# Fitting a minibinder to a TPR repeat protein

The surface this binder covered was mostly helical: a stretch of leucines, isoleucines and aromatic rings, with charged residues around its edges. It belongs to a tetratricopeptide repeat (TPR) protein from Caloramator, of the COG0457 family, and the sequence may be just one domain of that protein.

Target: MDEKIVKLISDKKLNEAKVLAMKTYFLNKKKYYYYLGLCYCAEGKYSEAIEKFLKAEKLGLKHYLLYYNLGTAYIEINKLDNAKECLKKSIELNNNYNNSFLNLAYIYIKEKNLKAAYRIIKSVSCFNDVPLLYEIEENIYKELIK

Starting binder: MIRALRLQIEFASTLAQIFARAIKRQGSRGGPDDGPFFDLRSLRRIYRALQKILKELQRELEAAAEREAN

In silico complex, binder last:
Amino acid sequence: MDEKIVKLISDKKLNEAKVLAMKTYFLNKKKYYYYLGLCYCAEGKYSEAIEKFLKAEKLGLKHYLLYYNLGTAYIEINKLDNAKECLKKSIELNNNYNNSFLNLAYIYIKEKNLKAAYRIIKSVSCFNDVPLLYEIEENIYKELIK
Amino acid sequence: MIRALRLQIEFASTLAQIFARAIKRQGSRGGPDDGPFFDLRSLRRIYRALQKILKELQRELEAAAEREAN
């Protein structure tokens, strides 16, 4: 069922996605508001999406994808402090969802906090290329002791 | 000032290399099992931001080096 709703959103059939979400989650409003938020994101209506994601949270939805998508919507409206809080919470709930780490690093890069961005990316296992990381750490160490 | 600029350039350059490799790996994927999935649009956005910062830092370093030489 969730796969159907996600496919409809991906295909930009947003009215159908909203109707299916309402029918599927009539008695589970927190999930209904979550999928409605995804629809607003697909429409580029990020403020409306945030409103629906926050309703889902208030109703008890505590899932890493909720906070990832909420954080992404905050990035799109340039509310970077709110986005950081959301992405950190997403990572707390699931530290294997790499896209939350990418968006957190992106925020630090926009703030020109390259050291914080580096620390975040270093912690993601797929970027843990040992020979490359050793070379990088050595170059940084050489600059520090000059 | 020059030392701080060089360190920032090292961080930015390192991050750019990491993301350039990730973009190449993601672009050559045969399927979802070729390693961790990343949103390619996000990887490219990050890479572009790093390239802009790197160019700015290198201009600042060149200017600082010229002032010191004069």
């Amino acid at each position: 069922m969730d796969e159907k709703i996600v496919k409809l959103i991906s295909d930009k059939k947003l009215n159908e996605a909203k109707v299916l979400a309402m029918k599927t989650y009539f008695l589970n409003k927190k999930k209904y508001y979550y999928y409605l938020g995804l629809c607003y994101c697909a429409e580029g209506k990020y403020s409306e999406a945030i409103e629906k994601f926050l309703k889902a949270e208030k109703l008890g939805l505590k899932h890493y994808l909720l906070y990832y998508n909420l954080g992404t919507a905050y990035i799109e409206i340039n509310k970077l402090d709110n986005a950081k809080e959301c992405l950190k919470k997403s990572i707390e709930l699931n530290n294997n969802y790499n896209n939350s780490f990418l968006n957190l690093a992106y925020i630090y890069i926009k703030e020109k906090n390259l050291k914080a961005a580096y620390r975040i990316i270093k912690s993601v296992s797929c970027f843990n290329d040992v020979p490359l990381l050793y070379e990088i750490e050595e170059n940084i160490y050489k600059e520090l002791i000059k | 000032m020059i030392r701080a600029l060089r360190l920032q350039i090292e961080f930015a350059s390192t991050l750019a290399q990491i993301f350039a490799r990730a973009i190449k790996r993601q672009g050559s994927r045969g399927g979802p099992d070729d390693g961790p999935f990343f949103d390619l649009r996000s990887l490219r956005r990050i890479y572009r931001a790093l390239q802009k910062i790197l160019k700015e830092l290198q201009r600042e370093l060149e200017a600082a080096a010229e002032r010191e030489a004069n």

The 70-residue binder laid two helices and their connecting loop across this surface. Each mutant carried a single swap in the best binder so far, the current lead, and was compared with it. All structures and effects here came from computer prediction, not measurement.

## 1. Gln8Phe

Gln8, in the binder's first helix, only grazed the target's Leu114. With phenylalanine there, the mutant ranked worse and was dropped.

The ring reached the target's Ile140, but contacts shifted along the helix. Among the changes, the binder's Phe11 lost the target's Lys115, and its Leu15 lost the target's Ala117. Making room for the ring may have unsettled the helix.

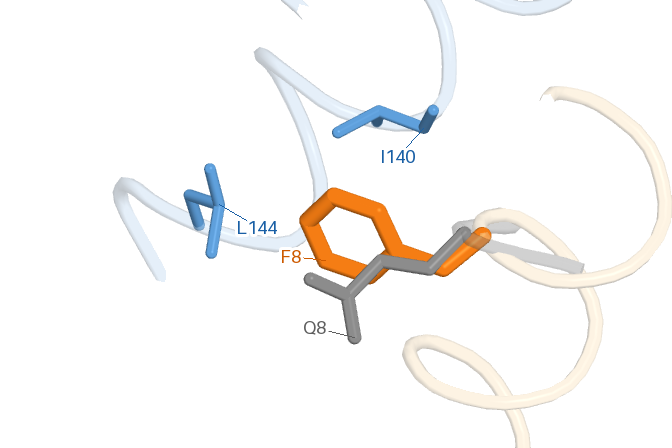
Gln8Phe near the target's Ile140 and Leu144, with the old binder laid onto the new pose (old side chain gray, new one orange, target residues blue). The close-ups each come from a single predicted structure, whose polar contacts are dashed; the discussion ignores those that don't recur across predictions.

## 2. Ser42Asp

Ser42, early in the binder's second helix, lightly touched the target's Asn103. The predicted effect of aspartate was positive, and this mutant became the current lead.

Asp42 only brushed the target's Tyr68 and Leu102, which hardly explains the gain. A negative charge often stabilizes the start of a helix, so the benefit may have arisen within the binder.

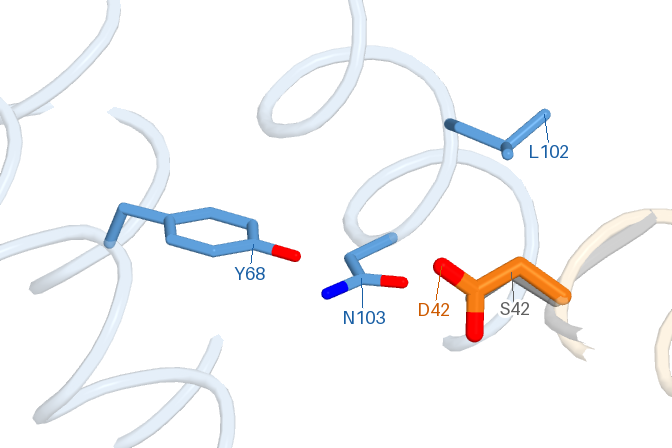
Ser42Asp with the target's Tyr68, Leu102 and Asn103.

## 3. Leu7Val

The binder's Leu7 rested against the target's Leu144. Shortening it to valine increased predicted affinity, and the swap was kept alongside Asp42.

Val7 met the target's Ile140 and Glu143. The binder's Arg3 and Arg6 also reached that glutamate, with Arg3 hydrogen-bonding to its backbone, although the binder's Arg21 lost the target's Leu132. A smaller side chain probably let this end of the helix settle closer.

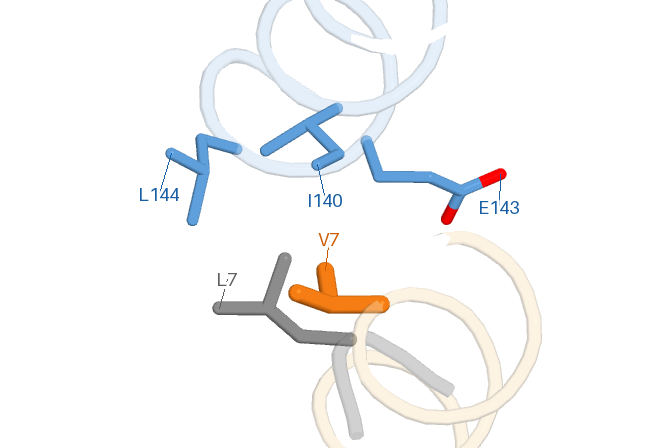
Leu7Val with the target's Ile140, Glu143 and Leu144.

## 4. Asp39Thr

Asp39 sat in the binder's loop and made no lasting contact with the target. The threonine mutant was predicted to bind worse and was set aside.

Thr39 made no steady contact either, while the binder's Thr14 lost the target's Leu132. These contacts explain little. Aspartate may have helped shape the turn into the second helix.

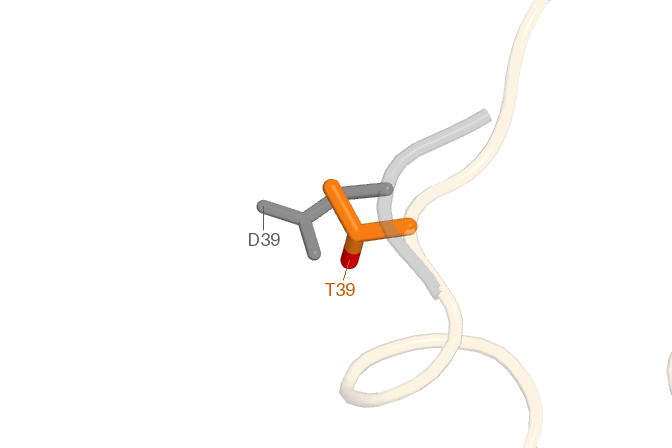
Asp39Thr, with no target residue close enough to be drawn.

## 5. Arg45Lys

Arg45, in the binder's second helix, formed a salt bridge with the target's Glu76 and leaned on its Tyr106. A swap to lysine ranked about the same, so arginine stayed.

Lys45 kept the tyrosine contact but lost the salt bridge. That pairing seemed dispensable, perhaps because water competes well for exposed charges.

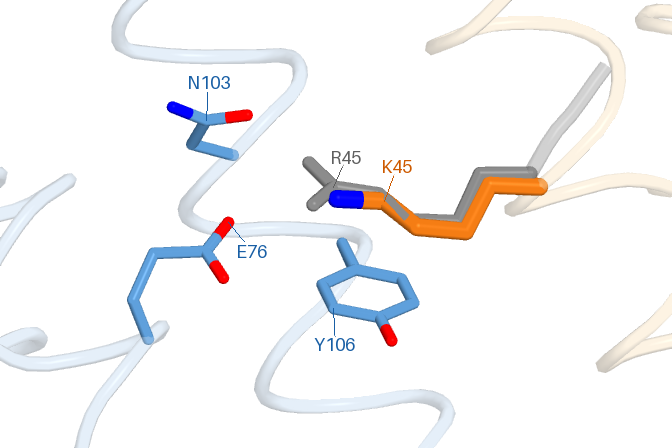
Arg45Lys with the target's Glu76, Asn103 and Tyr106.

## 6. Ala12Glu

The binder's Ala12 held its methyl group against the target's Leu114. Glutamate was expected to hurt severely and was not kept.

No reliable bound structure emerged, so the new contacts were unknown. A longer side chain probably lacked room here, and a charge beside leucine could have added to the cost.

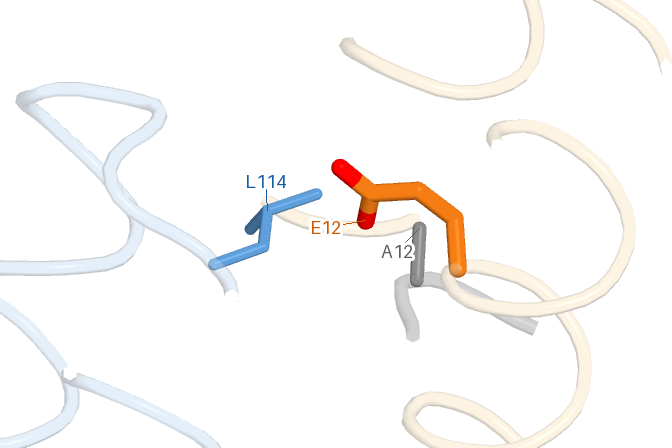
Ala12Glu with the target's Leu114.

## 7. Thr14Gly

Thr14, midway along the binder's first helix, contacted the target's Tyr118, Leu132 and Ile136. Replacing it with glycine gave a mutant that ranked better and took over as the current lead.

Gly14 just skimmed the target's Ile136. Elsewhere, the binder's Ile18 gained the target's Tyr118, and its Val7 traded the target's Ile140 for Leu144. Glycine usually destabilizes helices, but here removing a side chain may have allowed a closer fit that outweighed the cost.

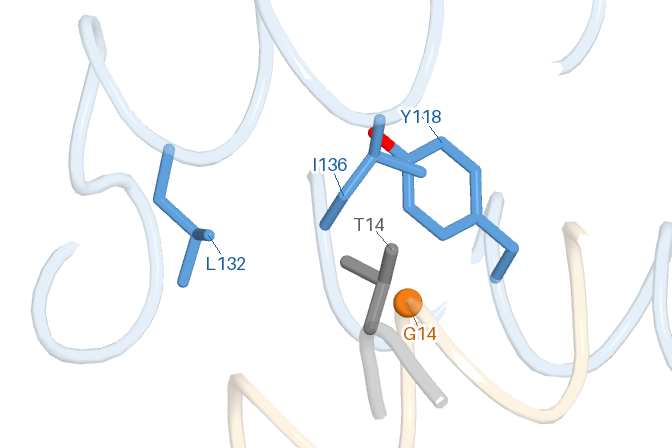
Thr14Gly with the target's Tyr118, Leu132 and Ile136.

## 8. Leu50Tyr

Leu50, in the binder's second helix, lay against the target's Ile109. Predicted affinity decreased sharply with tyrosine, and the current lead stood.

The mutant could not be placed on the target with confidence. Leucine plausibly filled a snug, nonpolar space that suited neither a broad ring nor its hydroxyl.

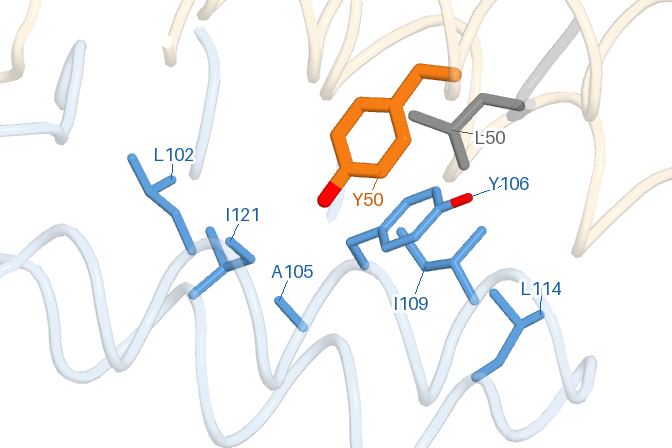
Leu50Tyr among the target's Leu102, Ala105, Tyr106, Ile109, Leu114 and Ile121.

## 9. Ala12Ile

The binder's Ala12, next to the target's Leu114, was this time swapped for isoleucine. The mutant ranked far worse and was discarded.

Ile12 still touched that leucine, but nearby contacts rearranged: the binder's Arg3 left the target's Leu144 and formed a salt bridge with its Glu143, while the binder's Arg6 lost that glutamate. Since charged and hydrophobic replacements both fared badly, size was the likeliest shared problem.

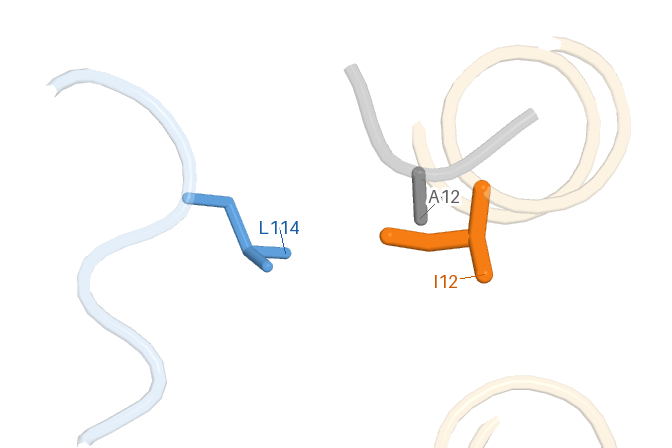
Ala12Ile with the target's Leu114.

## 10. Gly14Val

The binder's Gly14 had only a faint contact with the target's Ile136. Valine had a negative predicted effect, so glycine remained.

Val14 touched the target's Tyr118, Leu132 and Ile136, as threonine had. Meanwhile the binder's Val7 lost the target's Glu143, and its Glu10 lost the target's Asn139. Valine and threonine share a branched shape, and both may have propped the helix away from its best fit.

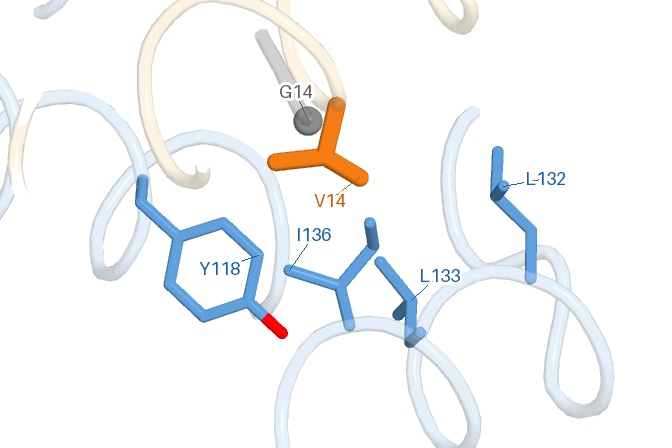
Gly14Val with the target's Tyr118, Leu132, Leu133 and Ile136.

## 11. Phe11Ile

The binder's Phe11 nestled among the target's Leu114, Lys115, Tyr118 and Ile140. Isoleucine left predicted affinity essentially unchanged and was not adopted.

Ile11 kept those partners except the lysine, and the binder's Ile18 lost the target's Tyr118. A sizeable hydrophobic group appeared to be enough, with or without a ring.

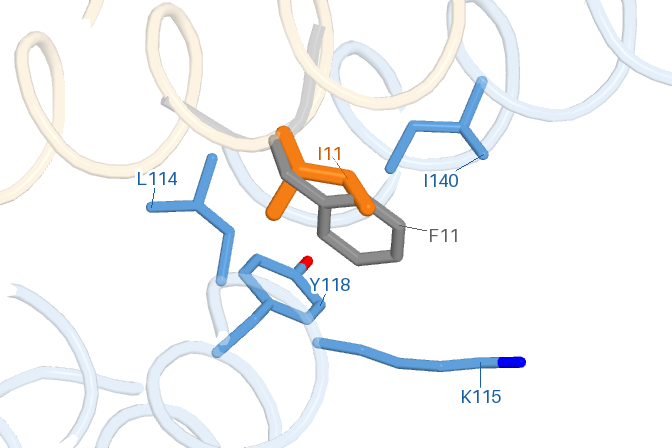
Phe11Ile with the target's Leu114, Lys115, Tyr118 and Ile140.

## 12. Arg3Met

Arg3, near the binder's N-terminus, lay along the target's Glu143 and Leu144 and hydrogen-bonded to the leucine's backbone. The predicted effect of methionine was neutral, and arginine was retained.

Met3 kept only the nonpolar contact with that leucine. The charge and hydrogen bond apparently added little at this edge, or methionine's hydrophobic chain made up for them.

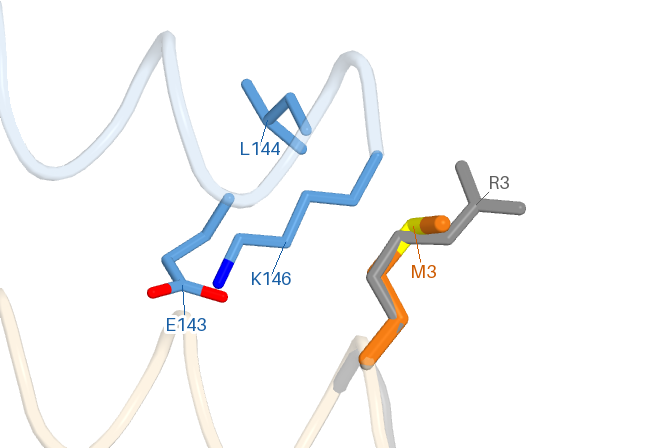
Arg3Met with the target's Glu143, Leu144 and Lys146.

## 13. Ala49Val

Ala49, in the binder's second helix, sat just within reach of the target's Tyr106 and Ile109. Valine was expected neither to help nor to hurt, and the current lead was unchanged.

Val49 pressed more fully on that isoleucine, while the target's Leu114 switched partners from the binder's Ala12 to its Leu15. There seemed to be spare room here, but little reward for filling it.

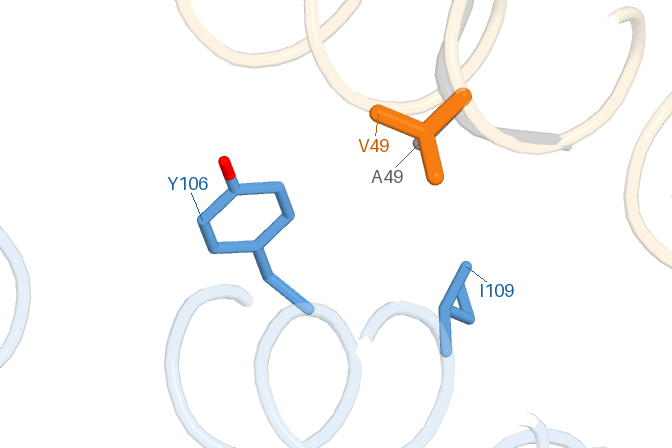
Ala49Val with the target's Tyr106 and Ile109.

## 14. Leu43Arg

The binder's Leu43 rested on the target's Leu102. With arginine in its place, the mutant was predicted to bind worse and was not carried forward.

Arg43 contacted the target's Phe127 instead, and the binder's loop residue Phe38 lost the target's Asn98, Asn99 and Leu102. The long, charged side chain probably disrupted this hydrophobic cluster. A new salt bridge between the binder's Glu60 and the target's Lys112 did not make up the loss.

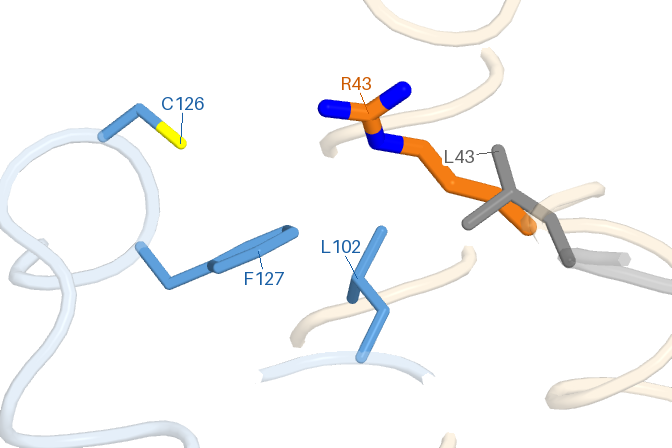
Leu43Arg with the target's Leu102, Cys126 and Phe127.

## 15. Leu50Glu

Here the binder's Leu50, partner of the target's Ile109, became glutamate. The predicted effect was strongly negative, and leucine stayed.

No dependable binding arrangement was found. Burying a charge against isoleucine is costly, and together with the tyrosine result, this suggested a need for a nonpolar side chain of about leucine's size.

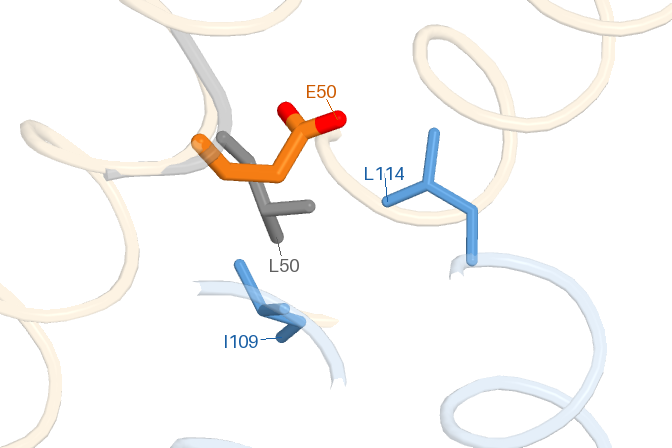
Leu50Glu near the target's Ile109 and Leu114, with the mutant laid onto the earlier design's pose.

## 16. Ile53Thr

Ile53, a turn further along the binder's second helix, also touched the target's Ile109. The threonine mutant ranked level with the current lead and did not replace it.

Thr53 contacted the target's Leu114 instead, and the binder's Glu60 formed a salt bridge with the target's Lys112. This position may have lain near enough to the rim to accept a smaller, more polar residue.

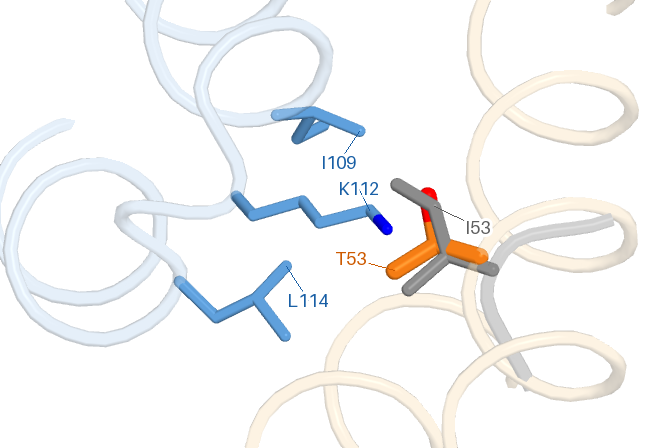
Ile53Thr with the target's Ile109, Lys112 and Leu114.

## What this target wants from a binder

The best design came from mutant 7 and combined Ser42Asp, Leu7Val and Thr14Gly. It ranked far better than the starting binder, and its interface was predicted with confidence.

Final binder: MIRALRVQIEFASGLAQIFARAIKRQGSRGGPDDGPFFDLRDLRRIYRALQKILKELQRELEAAAEREAN

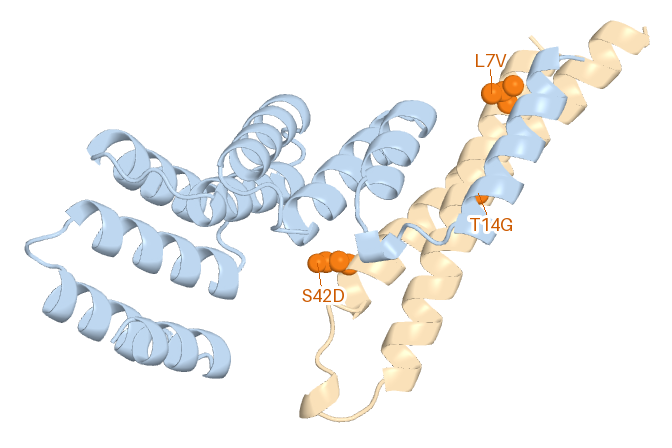
The final complex, with the target pale blue, the binder pale orange and the side chains that differ from the start as orange spheres.

The predictions favored a hydrophobic center. On the binder's first helix, Phe11, Leu15, Ile18 and Phe19 covered the patch around the target's Tyr118, Ile121 and Phe127. The binder's Phe38, Leu43 and Ile46 gathered around the target's Leu102, and its Leu50 met the target's Ile109. Leucine was preferred at binder positions 43 and 50, while position 11 accepted either phenylalanine or isoleucine. The other residues in this group were never swapped, so their importance rests on modelled contacts alone.

Beside that center, the predictions favored small binder side chains: valine at 7, alanine at 12 and glycine at 14. They also preferred aspartate at 39 and 42, possibly for the binder's own structure. Binder positions 3, 45, 49 and 53 tolerated the swaps tried, even when a salt bridge or hydrogen bond was lost.

The changes to avoid, by these predictions, were extra bulk at binder positions 8, 12 and 14, a charge at 43 or 50, and tyrosine at 50. A close fit along the first helix appeared to count for more than adding contacts at any one position.